Nanobody replacements against the putative methyltransferase TehB

The target is the putative S-adenosyl-L-methionine-dependent methyltransferase TehB from Alphaproteobacteria.

Target sequence: MPQDPFATLEKYSESPLFDQDSIPEALQRDHNTKPGVWGKICVSEGELIYLRDDRPAMIVTPEAPSIIYPQELHSVHPRGRVTFKVEFYRSKNPGDWA

Starting nanobody, numbered sequentially along the chain: EVQLVESGGGLVQAGGSLRLSCAASGSISNVIIIGWYRQAPGKQRVVVASIDRGGSTQYSNSVKGRFTISRDNAKNTVYLQMNSLKPEDTAVYYCWLLTESGIFYWGQGTQVTVSS

Predicted structure:
């Protein structure tokens, strides 16, 4: 069985809550995280469209959070009313990052 | 590393105004968004305003028309002008920023208290 990629990670930060009105435009354009920085898109209400190059669009819901992989270009887009945040994770061992 | 220091909070009567400041220092050349969120007692942290590198602003519905975010790149400082303040605006206000690498930073916060 493949290992859970979060099994060796620790949560170290999280964003405030965004909604369909307060989400910055820059998150709706391609952007990425630093090496070794993982994200978890956590929707508490509604739906968020999660786009990555060369991948099918994903719909993030309260039941189906999505992973932001280190350095992977992505963008997010509200689908109607939505409330969400991003949790940030890193390796407990700094040697695994860069 | 980035450090953010908020200032300008205080006690004000309903209908009044305050201007918050957020001074950013450290590795800030790659900041793409800077903004404000607030947290009232017993409530979740919610974003109220942001401004991006190109000057585009976004506001929560609860503050549109009353709050204005602006940025002084020469001073590495962002401001939140808060007008027509209401008791429901009472909260700790935090500056936050997002870098090109998708990392959020935030400061220690400044208390805003609006009395009726």
């Amino acid at each position: 069985m493949p290992q859970d990629p979060f099994a060796t990670l620790e949560k170290y930060s999280e964003s405030p809550l965004f909604d369909q009105d307060s989400i910055p435009e820059a998150l709706q354009r391609d952007h990425n995280t630093k090496p070794g920085v993982w994200g978890k898109i956590c929707v508490s209400e509604g739906e968020l469209i999660y786009l990555r190059d060369d991948r099918p669009a994903m719909i993030v819901t309260p039941e189906a959070p999505s992973i932001i992989y280190p350095q992977e270009l992505h963008s997010v887009h509200p689908r109607g009313r939505v409330t969400f945040k991003v949790e940030f994770y890193r390796s407990k061992n700094p040697g695994d990052w860069a | 590393e980035v450090q953010l220091v908020e200032s300008g909070g205080g006690l004000v009567q309903a209908g009044g105004s305050l201007r918050l400041s957020c001074a950013a220092s450290g590795s800030i050349s790659n900041v793409i968004i800077i903004g404000w969120y607030r947290q009232a007692p017993g409530k979740q942290r919610v974003v109220v305003a942001s401004i991006d590198r190109g000057g585009s602003t976004q506001y929560s519905n609860s503050v549109k028309g009353r709050f204005t975010i602006s940025r002084d790149n020469a001073k590495n400082t962002v401001y939140l002008q808060m007008n027509s303040l209401k008791p429901e605006d009472t909260a700790v206000y935090y500056c936050w920023l997002l870098t090109e690498s998708g990392i959020f930073y935030w400061g220690q916060g400044t208390q805003v208290t609006v009395s009726s």

All structures and outcomes here come from computation, so each verdict reflects a predicted interface and not a measured affinity.

Mutant 1. The first replacement is F to Y at position 104 in the binder's CDR3, where the phenylalanine rests against target S15, F18 and F88. The mutant is predicted to bind worse, and the starting design remains the baseline. No reliable pose emerges. The added hydroxyl may be hard to accommodate with the loop in its present form.

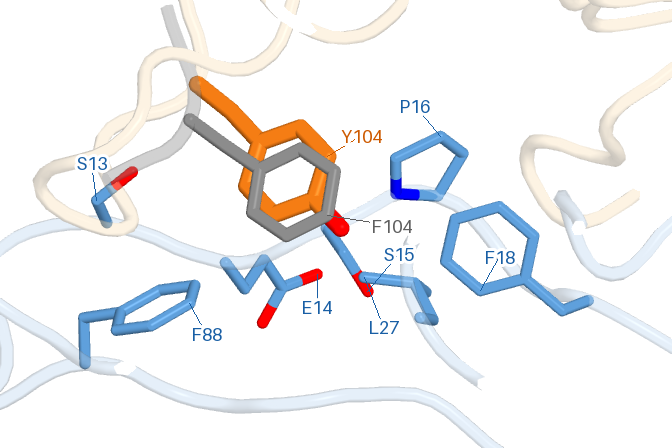
F to Y at position 104 near target S15, F18 and F88, with the old side chain in gray, the new one in orange and target residues in blue. Here and below, any dashes link polar atoms that lie close in one sampled model; only those that persist from model to model count as bonds in the text.

Mutant 2. Two CDR3 residues change, L to E at position 98 and S to H at position 101. The leucine touches target L27, while the serine lies against target T33 and K34 and shares a backbone hydrogen bond with T33. Together the replacements are predicted to diminish binding, and both are dropped. The complex cannot be modelled with confidence. A charge beside hydrophobic L27 is plausibly costly, but the histidine could also be responsible.

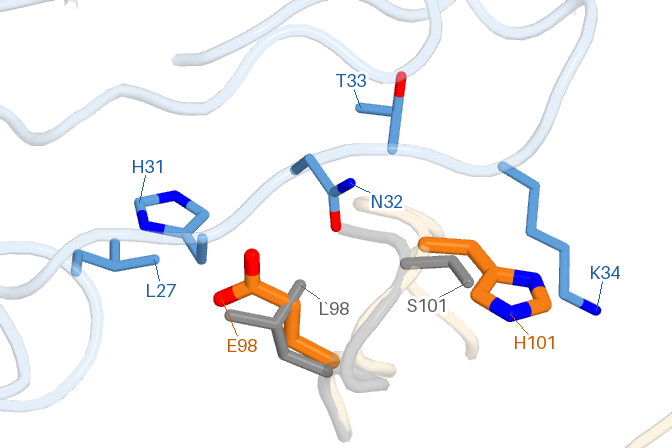
L to E at position 98 and S to H at position 101, overlaid on the earlier pose near target L27, T33 and K34.

Mutant 3. The replacement is G to P at position 102 in CDR3, where the glycine forms a backbone hydrogen bond with target N32. This is predicted to boost binding greatly, and the mutant becomes the baseline. The proline packs against target T33 and F88, and its backbone now bonds to Y12. Elsewhere, binder Q58 reaches target S22 and binder K64 forms a salt bridge with target D21. Proline probably stiffens the loop in a favorable shape while adding nonpolar surface that glycine lacks.

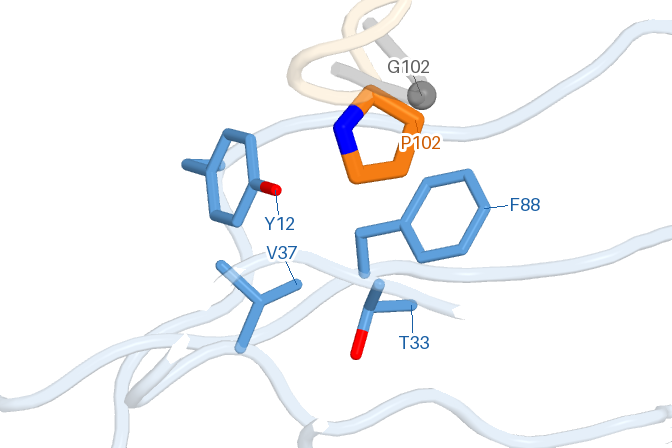
G to P at position 102 near target Y12, T33 and F88, with the old binder overlaid on the new pose.

Mutant 4. F to Y at position 104 is now made alongside P102. Here the phenylalanine contacts target E14, S15, P16, F18 and F88, and its backbone hydrogen-bonds to S13. The mutant is superior by the score and takes over as the baseline. Tyrosine keeps the same partners, and binder V47 stops packing against target L17, so the contacts do not explain the gain. The contrast with mutant 1 suggests that the proline seats the loop in a way that suits the hydroxyl.

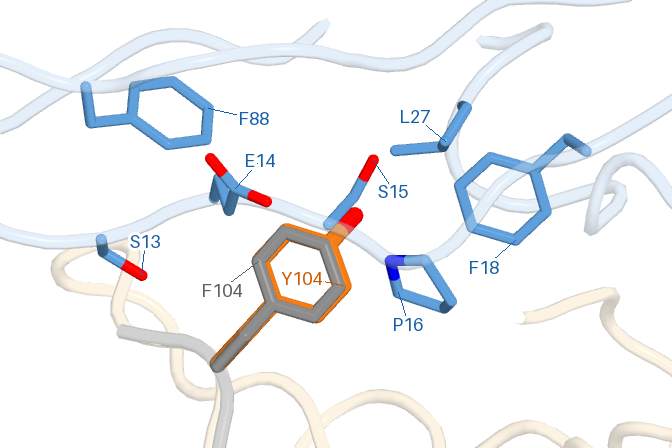
F to Y at position 104 among target S13, E14, S15, P16, F18 and F88.

Mutant 5. Next comes Y to E at position 104, where the tyrosine lies against target E14 through P16, F18 and F88. The mutant is predicted to bind far worse, so tyrosine stays. No dependable pose is found. Glutamate removes the ring and would bring a negative charge close to target E14 and two phenylalanines, probably a poor setting for it.

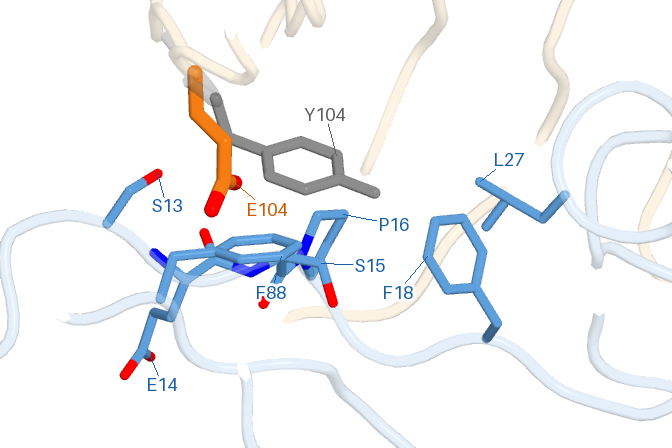
Y to E at position 104, overlaid on the earlier pose near target E14, F18 and F88.

Mutant 6. The replacement is I to T at position 103, a CDR3 residue that in this baseline leans on target Y12. Predicted binding is essentially unchanged, and the baseline keeps isoleucine. Threonine also touches Y12. Both side chains branch at the beta carbon, and that shape may matter more here than hydrophobicity.

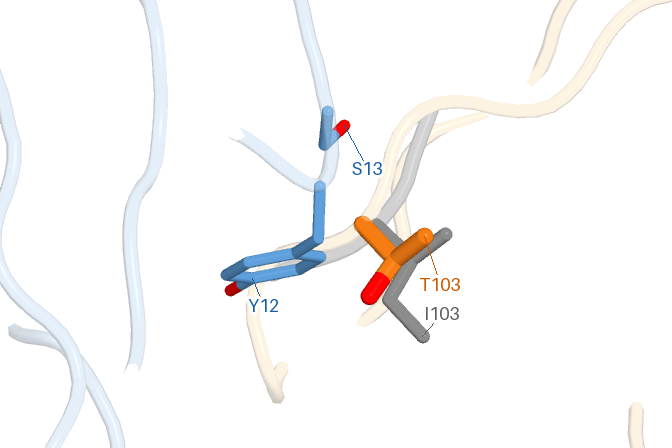
I to T at position 103 beside target Y12 and S13.

Mutant 7. In CDR2, the replacement is D to S at position 52. The aspartate, which began in a salt bridge with target R29, now sits near the like charge of target E25. The mutant is inferior by the score and is set aside. Serine has no consistent target partner, while binder V47 regains target L17. Relieving a repulsion might be expected to help, so these contacts leave the result unexplained.

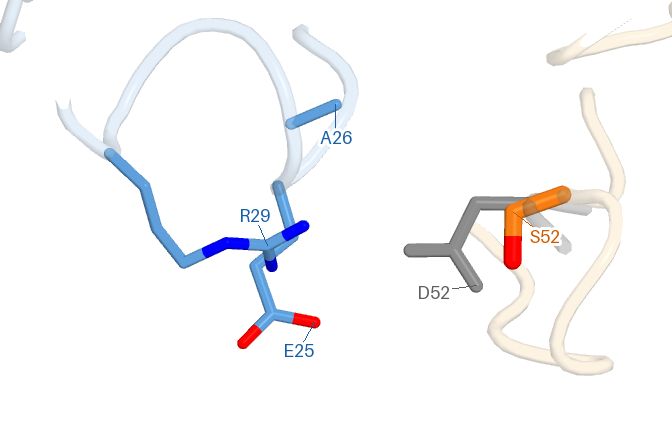
D to S at position 52 near target E25, A26 and R29.

Mutant 8. This mutant combines Q to E at position 58 in CDR2 with Y to F at position 104. The glutamine touches target I23 and P24, and the tyrosine occupies its site by target F18 and F88. The pair is predicted to diminish binding, and neither is kept. Binder E58 lies against target S22 and P24, close to negatively charged E25. Phenylalanine retains the tyrosine's contacts, and binder V47 again reaches target L17. Charge repulsion may contribute, but undoing the gain of mutant 4 could be enough alone.

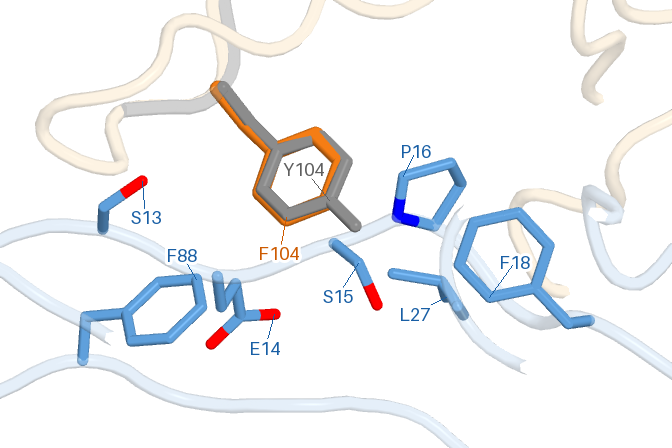
Y to F at position 104 near target P16, F18 and F88.

Mutant 9. The replacements are S to R at position 101 and I to T at position 103. The serine has a backbone hydrogen bond with target K34, and the isoleucine touches target Y12. The mutant is predicted to bind better, and both replacements enter the baseline. Arginine preserves the backbone bond, packs along target Y12 and K34, and hydrogen-bonds to the backbone of target A98. Threonine stays against Y12. Since threonine alone is neutral in mutant 6, the gain probably comes from arginine's long reach and hydrogen-bonding tip.

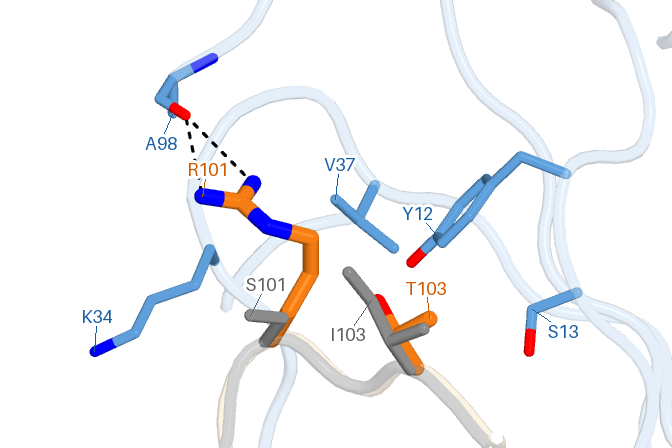
S to R at position 101 and I to T at position 103 near target Y12, K34 and A98.

Mutant 10. The replacement is T to L at position 103, where the threonine rests on target Y12. Predicted binding falls sharply, and threonine is retained. Leucine still touches Y12, but binder R45 loses its backbone hydrogen bond with target L17. Unlike threonine and isoleucine, leucine lacks a beta branch, so it may support the loop's shape less well and shift the binder.

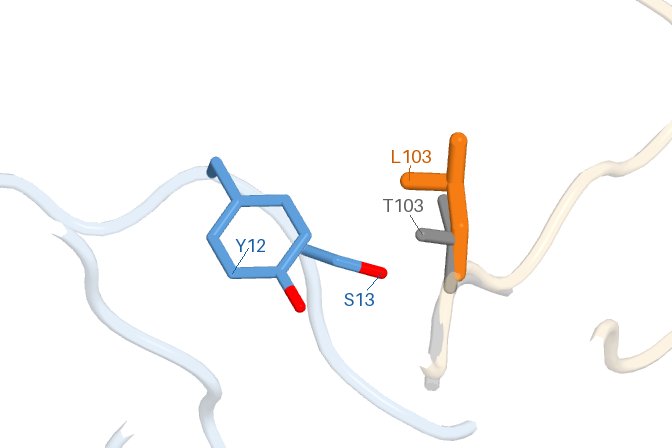
T to L at position 103 next to target Y12 and S13.

Mutant 11. At the base of CDR3, the replacement is W to I at position 96. The tryptophan packs against target P16 and F18. The mutant is far inferior by the score and is discarded. Isoleucine makes no lasting target contact, and the backbone bond from binder R45 to target L17 disappears. A new salt bridge between binder E100 and target K34 does not compensate. The smaller side chain probably leaves a gap over the hydrophobic patch.

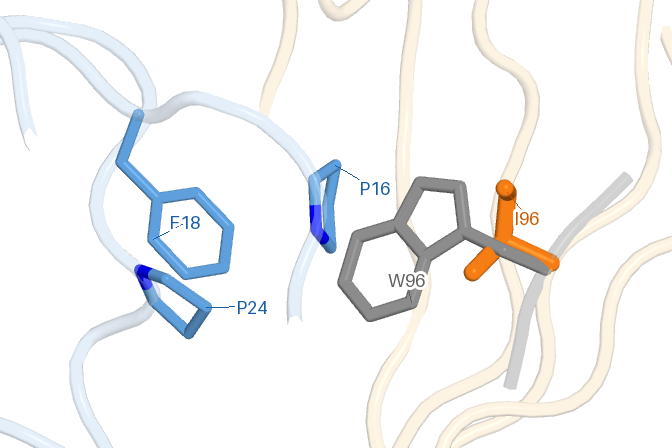
W to I at position 96 near target P16, F18 and P24.

Mutant 12. The charge is reversed by E to R at position 100, a CDR3 residue that only grazes target N32 and K34. The score hardly moves, and the baseline stands. Arginine is just as loosely engaged with the same residues, which suggests that this side chain mostly faces solvent.

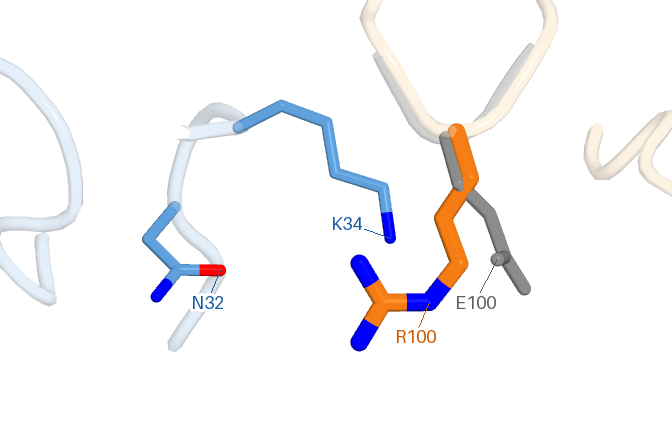
E to R at position 100 near target N32 and K34.

Mutant 13. In CDR1, the replacement is I to V at position 33, where the isoleucine contacts target P24 and A26. The mutant is predicted to bind about as well as the baseline and is not adopted. Valine keeps P24 but loses A26, while binder S56 gains packing against target E25. The extra carbon of isoleucine appears dispensable.

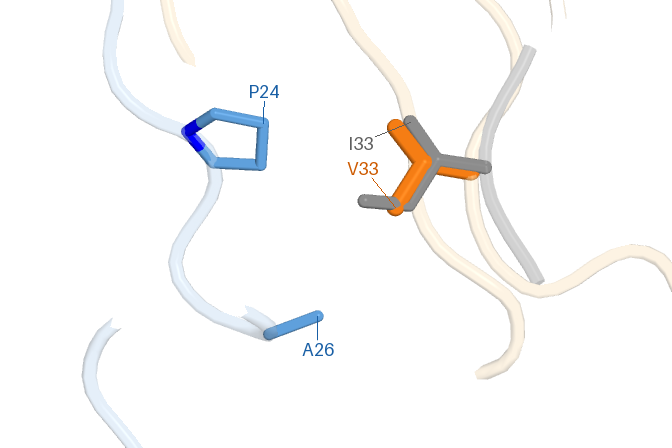
I to V at position 33 beside target P24 and A26.

Mutant 14. The replacement is S to N at position 56 in CDR2, where the serine hydrogen-bonds to target E25. Predicted binding stays about level, so serine remains. Asparagine also bonds to E25, and either small polar side chain seems able to serve this carboxylate.

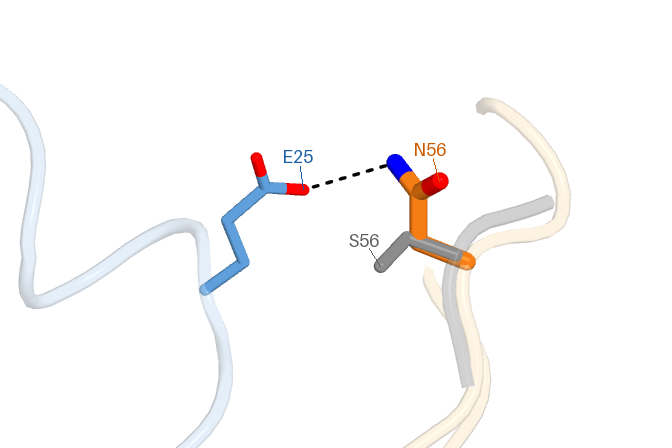
S to N at position 56 beside target E25.

Mutant 15. The replacement is Y to S at position 104, where the ring contacts target E14 through P16, F18 and F88. This is predicted to diminish binding and is not carried forward. Serine keeps the backbone bond to target S13 and adds a hydrogen bond to the E14 backbone, but the packing is gone. Other contacts rearrange: binder I33 moves from target A26 to L27, binder Y37 bonds to the target L17 backbone as R45 lets go, and binder V47 loses target P16. The new polar contacts apparently cannot replace the ring.

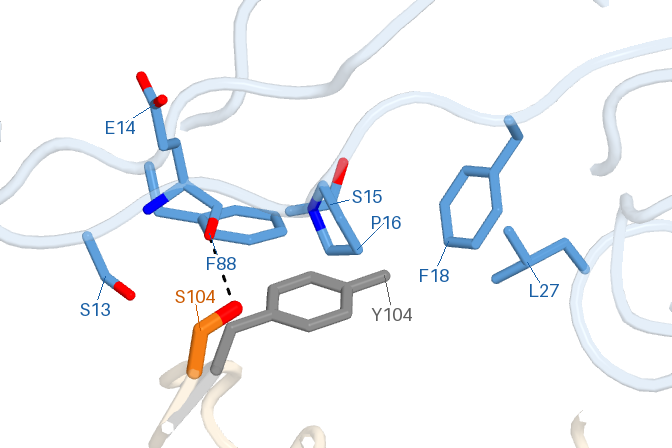
Y to S at position 104 near target S13, E14, F18 and F88.

Mutant 16. The replacement is Q to N at position 58, where the glutamine now lies against target S22 and P24. The mutant is comparable by the score, and the baseline is unchanged. Asparagine packs against target I23 and P24 and hydrogen-bonds to the backbone of I23 and E25. Such bonds may merely replace ones made with water, giving little net benefit.

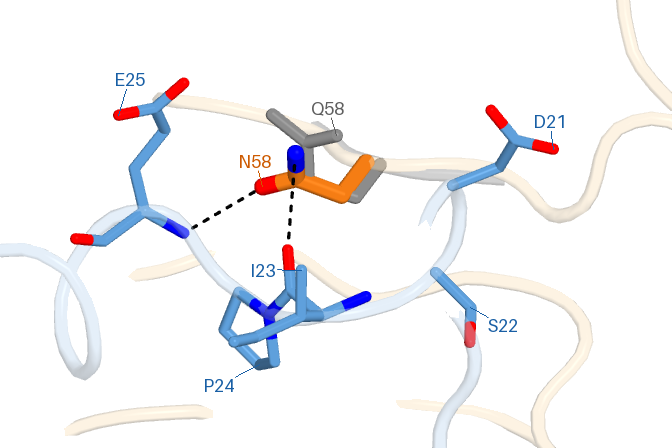
Q to N at position 58 along target S22, I23, P24 and E25.

Mutant 17. This mutant pairs S to Y at position 56 with T to F at position 103. The serine hydrogen-bonds to target E25, and the threonine touches target Y12. It is predicted to bind much worse, and both replacements are dropped. The tyrosine only brushes E25. The phenylalanine contacts Y12 while binder R101 loses that partner, and binder I33 gains target L27. Crowding around Y12 and the lost hydrogen bond are both plausible causes, which this mutant cannot separate.

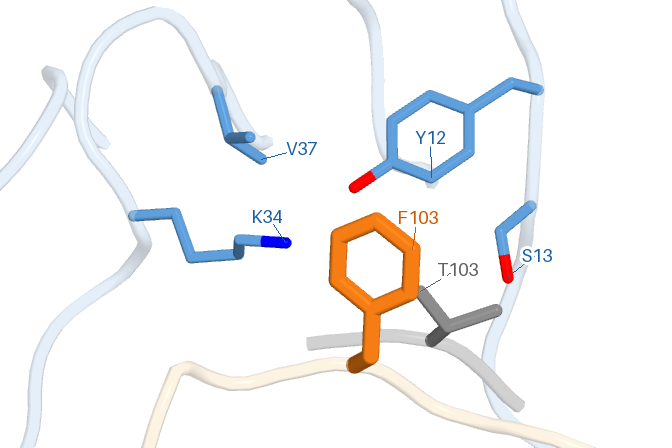
T to F at position 103 near target Y12, K34 and V37.

Mutant 18. The replacements are I to Y at position 33 and Y to I at position 104. Binder I33 touches target P24 and A26, while binder Y104 sits against target P16, F18, F88 and their neighbors. The combination is far inferior by the score, so the baseline holds. Its pose is too uncertain to interpret. Losing the ring at 104 would fit mutants 5 and 15, although added bulk at 33 may also hurt.

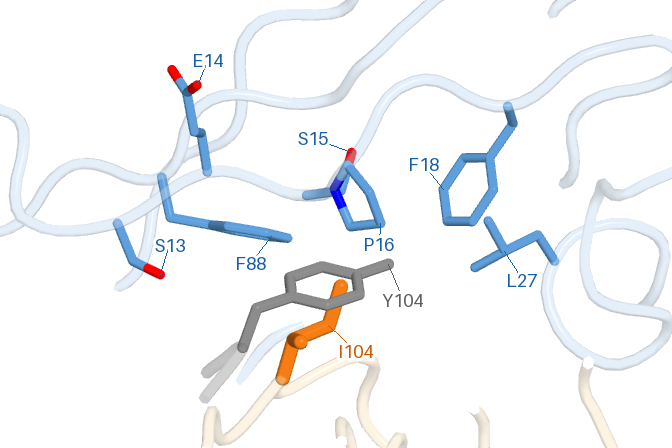
Y to I at position 104 near target P16, F18 and F88.

Mutant 19. The replacement is Y to N at position 104, where tyrosine bonds through its backbone to target S13 and packs against E14 through P16, F18 and F88. This is predicted to diminish binding severely, and tyrosine stays. No trustworthy complex is obtained. A short polar amide is probably a poor partner for the target's proline and phenylalanines, though why it fares worse than serine is unclear.

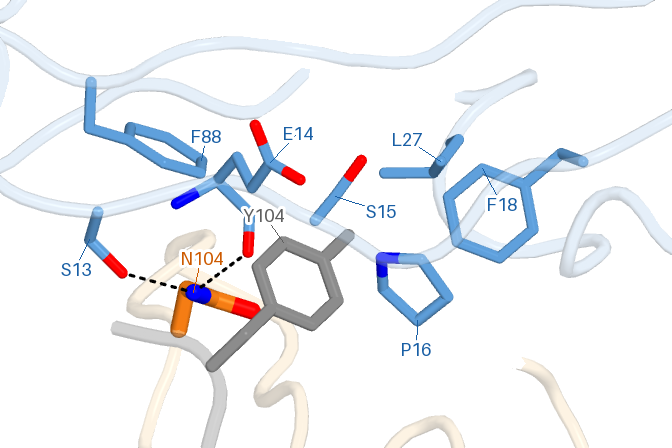
Y to N at position 104 near target S15, P16, F18 and F88.

The best design overall is mutant 9, which carries R101, P102, T103 and Y104. It has a confidently modelled interface and is predicted to bind far better than the starting nanobody.

Final sequence: EVQLVESGGGLVQAGGSLRLSCAASGSISNVIIIGWYRQAPGKQRVVVASIDRGGSTQYSNSVKGRFTISRDNAKNTVYLQMNSLKPEDTAVYYCWLLTERPTYYWGQGTQVTVSS

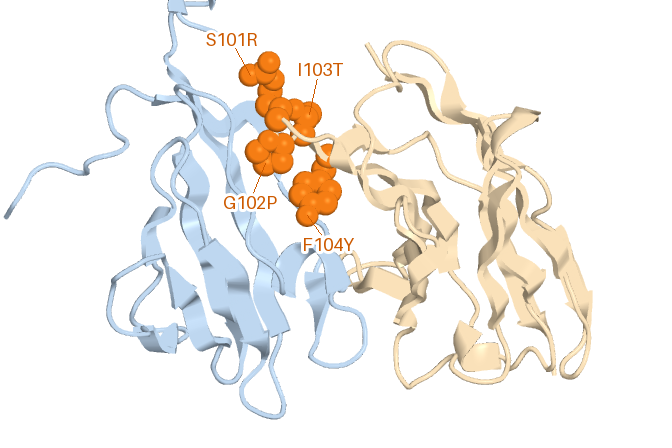
The final complex, with the target in pale blue, the binder in pale orange and the side chains that differ from the start as orange spheres.

Against this target, the predictions favor a CDR3 that covers the patch around target P16, F18 and F88 with aromatic side chains: tryptophan at binder position 96 and tyrosine at 104, the latter preferred to phenylalanine once proline occupies 102. That proline gives the largest predicted gain. Beside it, the predictions favor arginine at 101, reaching target Y12, K34 and A98, and a beta-branched threonine or isoleucine at 103.

The binder's framework also carries the modelled interface, with R45 and V47 bonding to the backbone of target L17 and K64 pairing with target D21. Near target P24 to A26, the predictions accept isoleucine or valine at 33, serine or asparagine at 56, and glutamine or asparagine at 58, and they prefer aspartate to serine at 52. Position 100 tolerates either charge. They argue against non-aromatic residues at 104, shrinking 96 to isoleucine and placing leucine at 103. Glutamate at 58 or 98, histidine at 101, tyrosine at 33 or 56 and phenylalanine at 103 appear only in inferior double mutants, so their individual costs remain uncertain.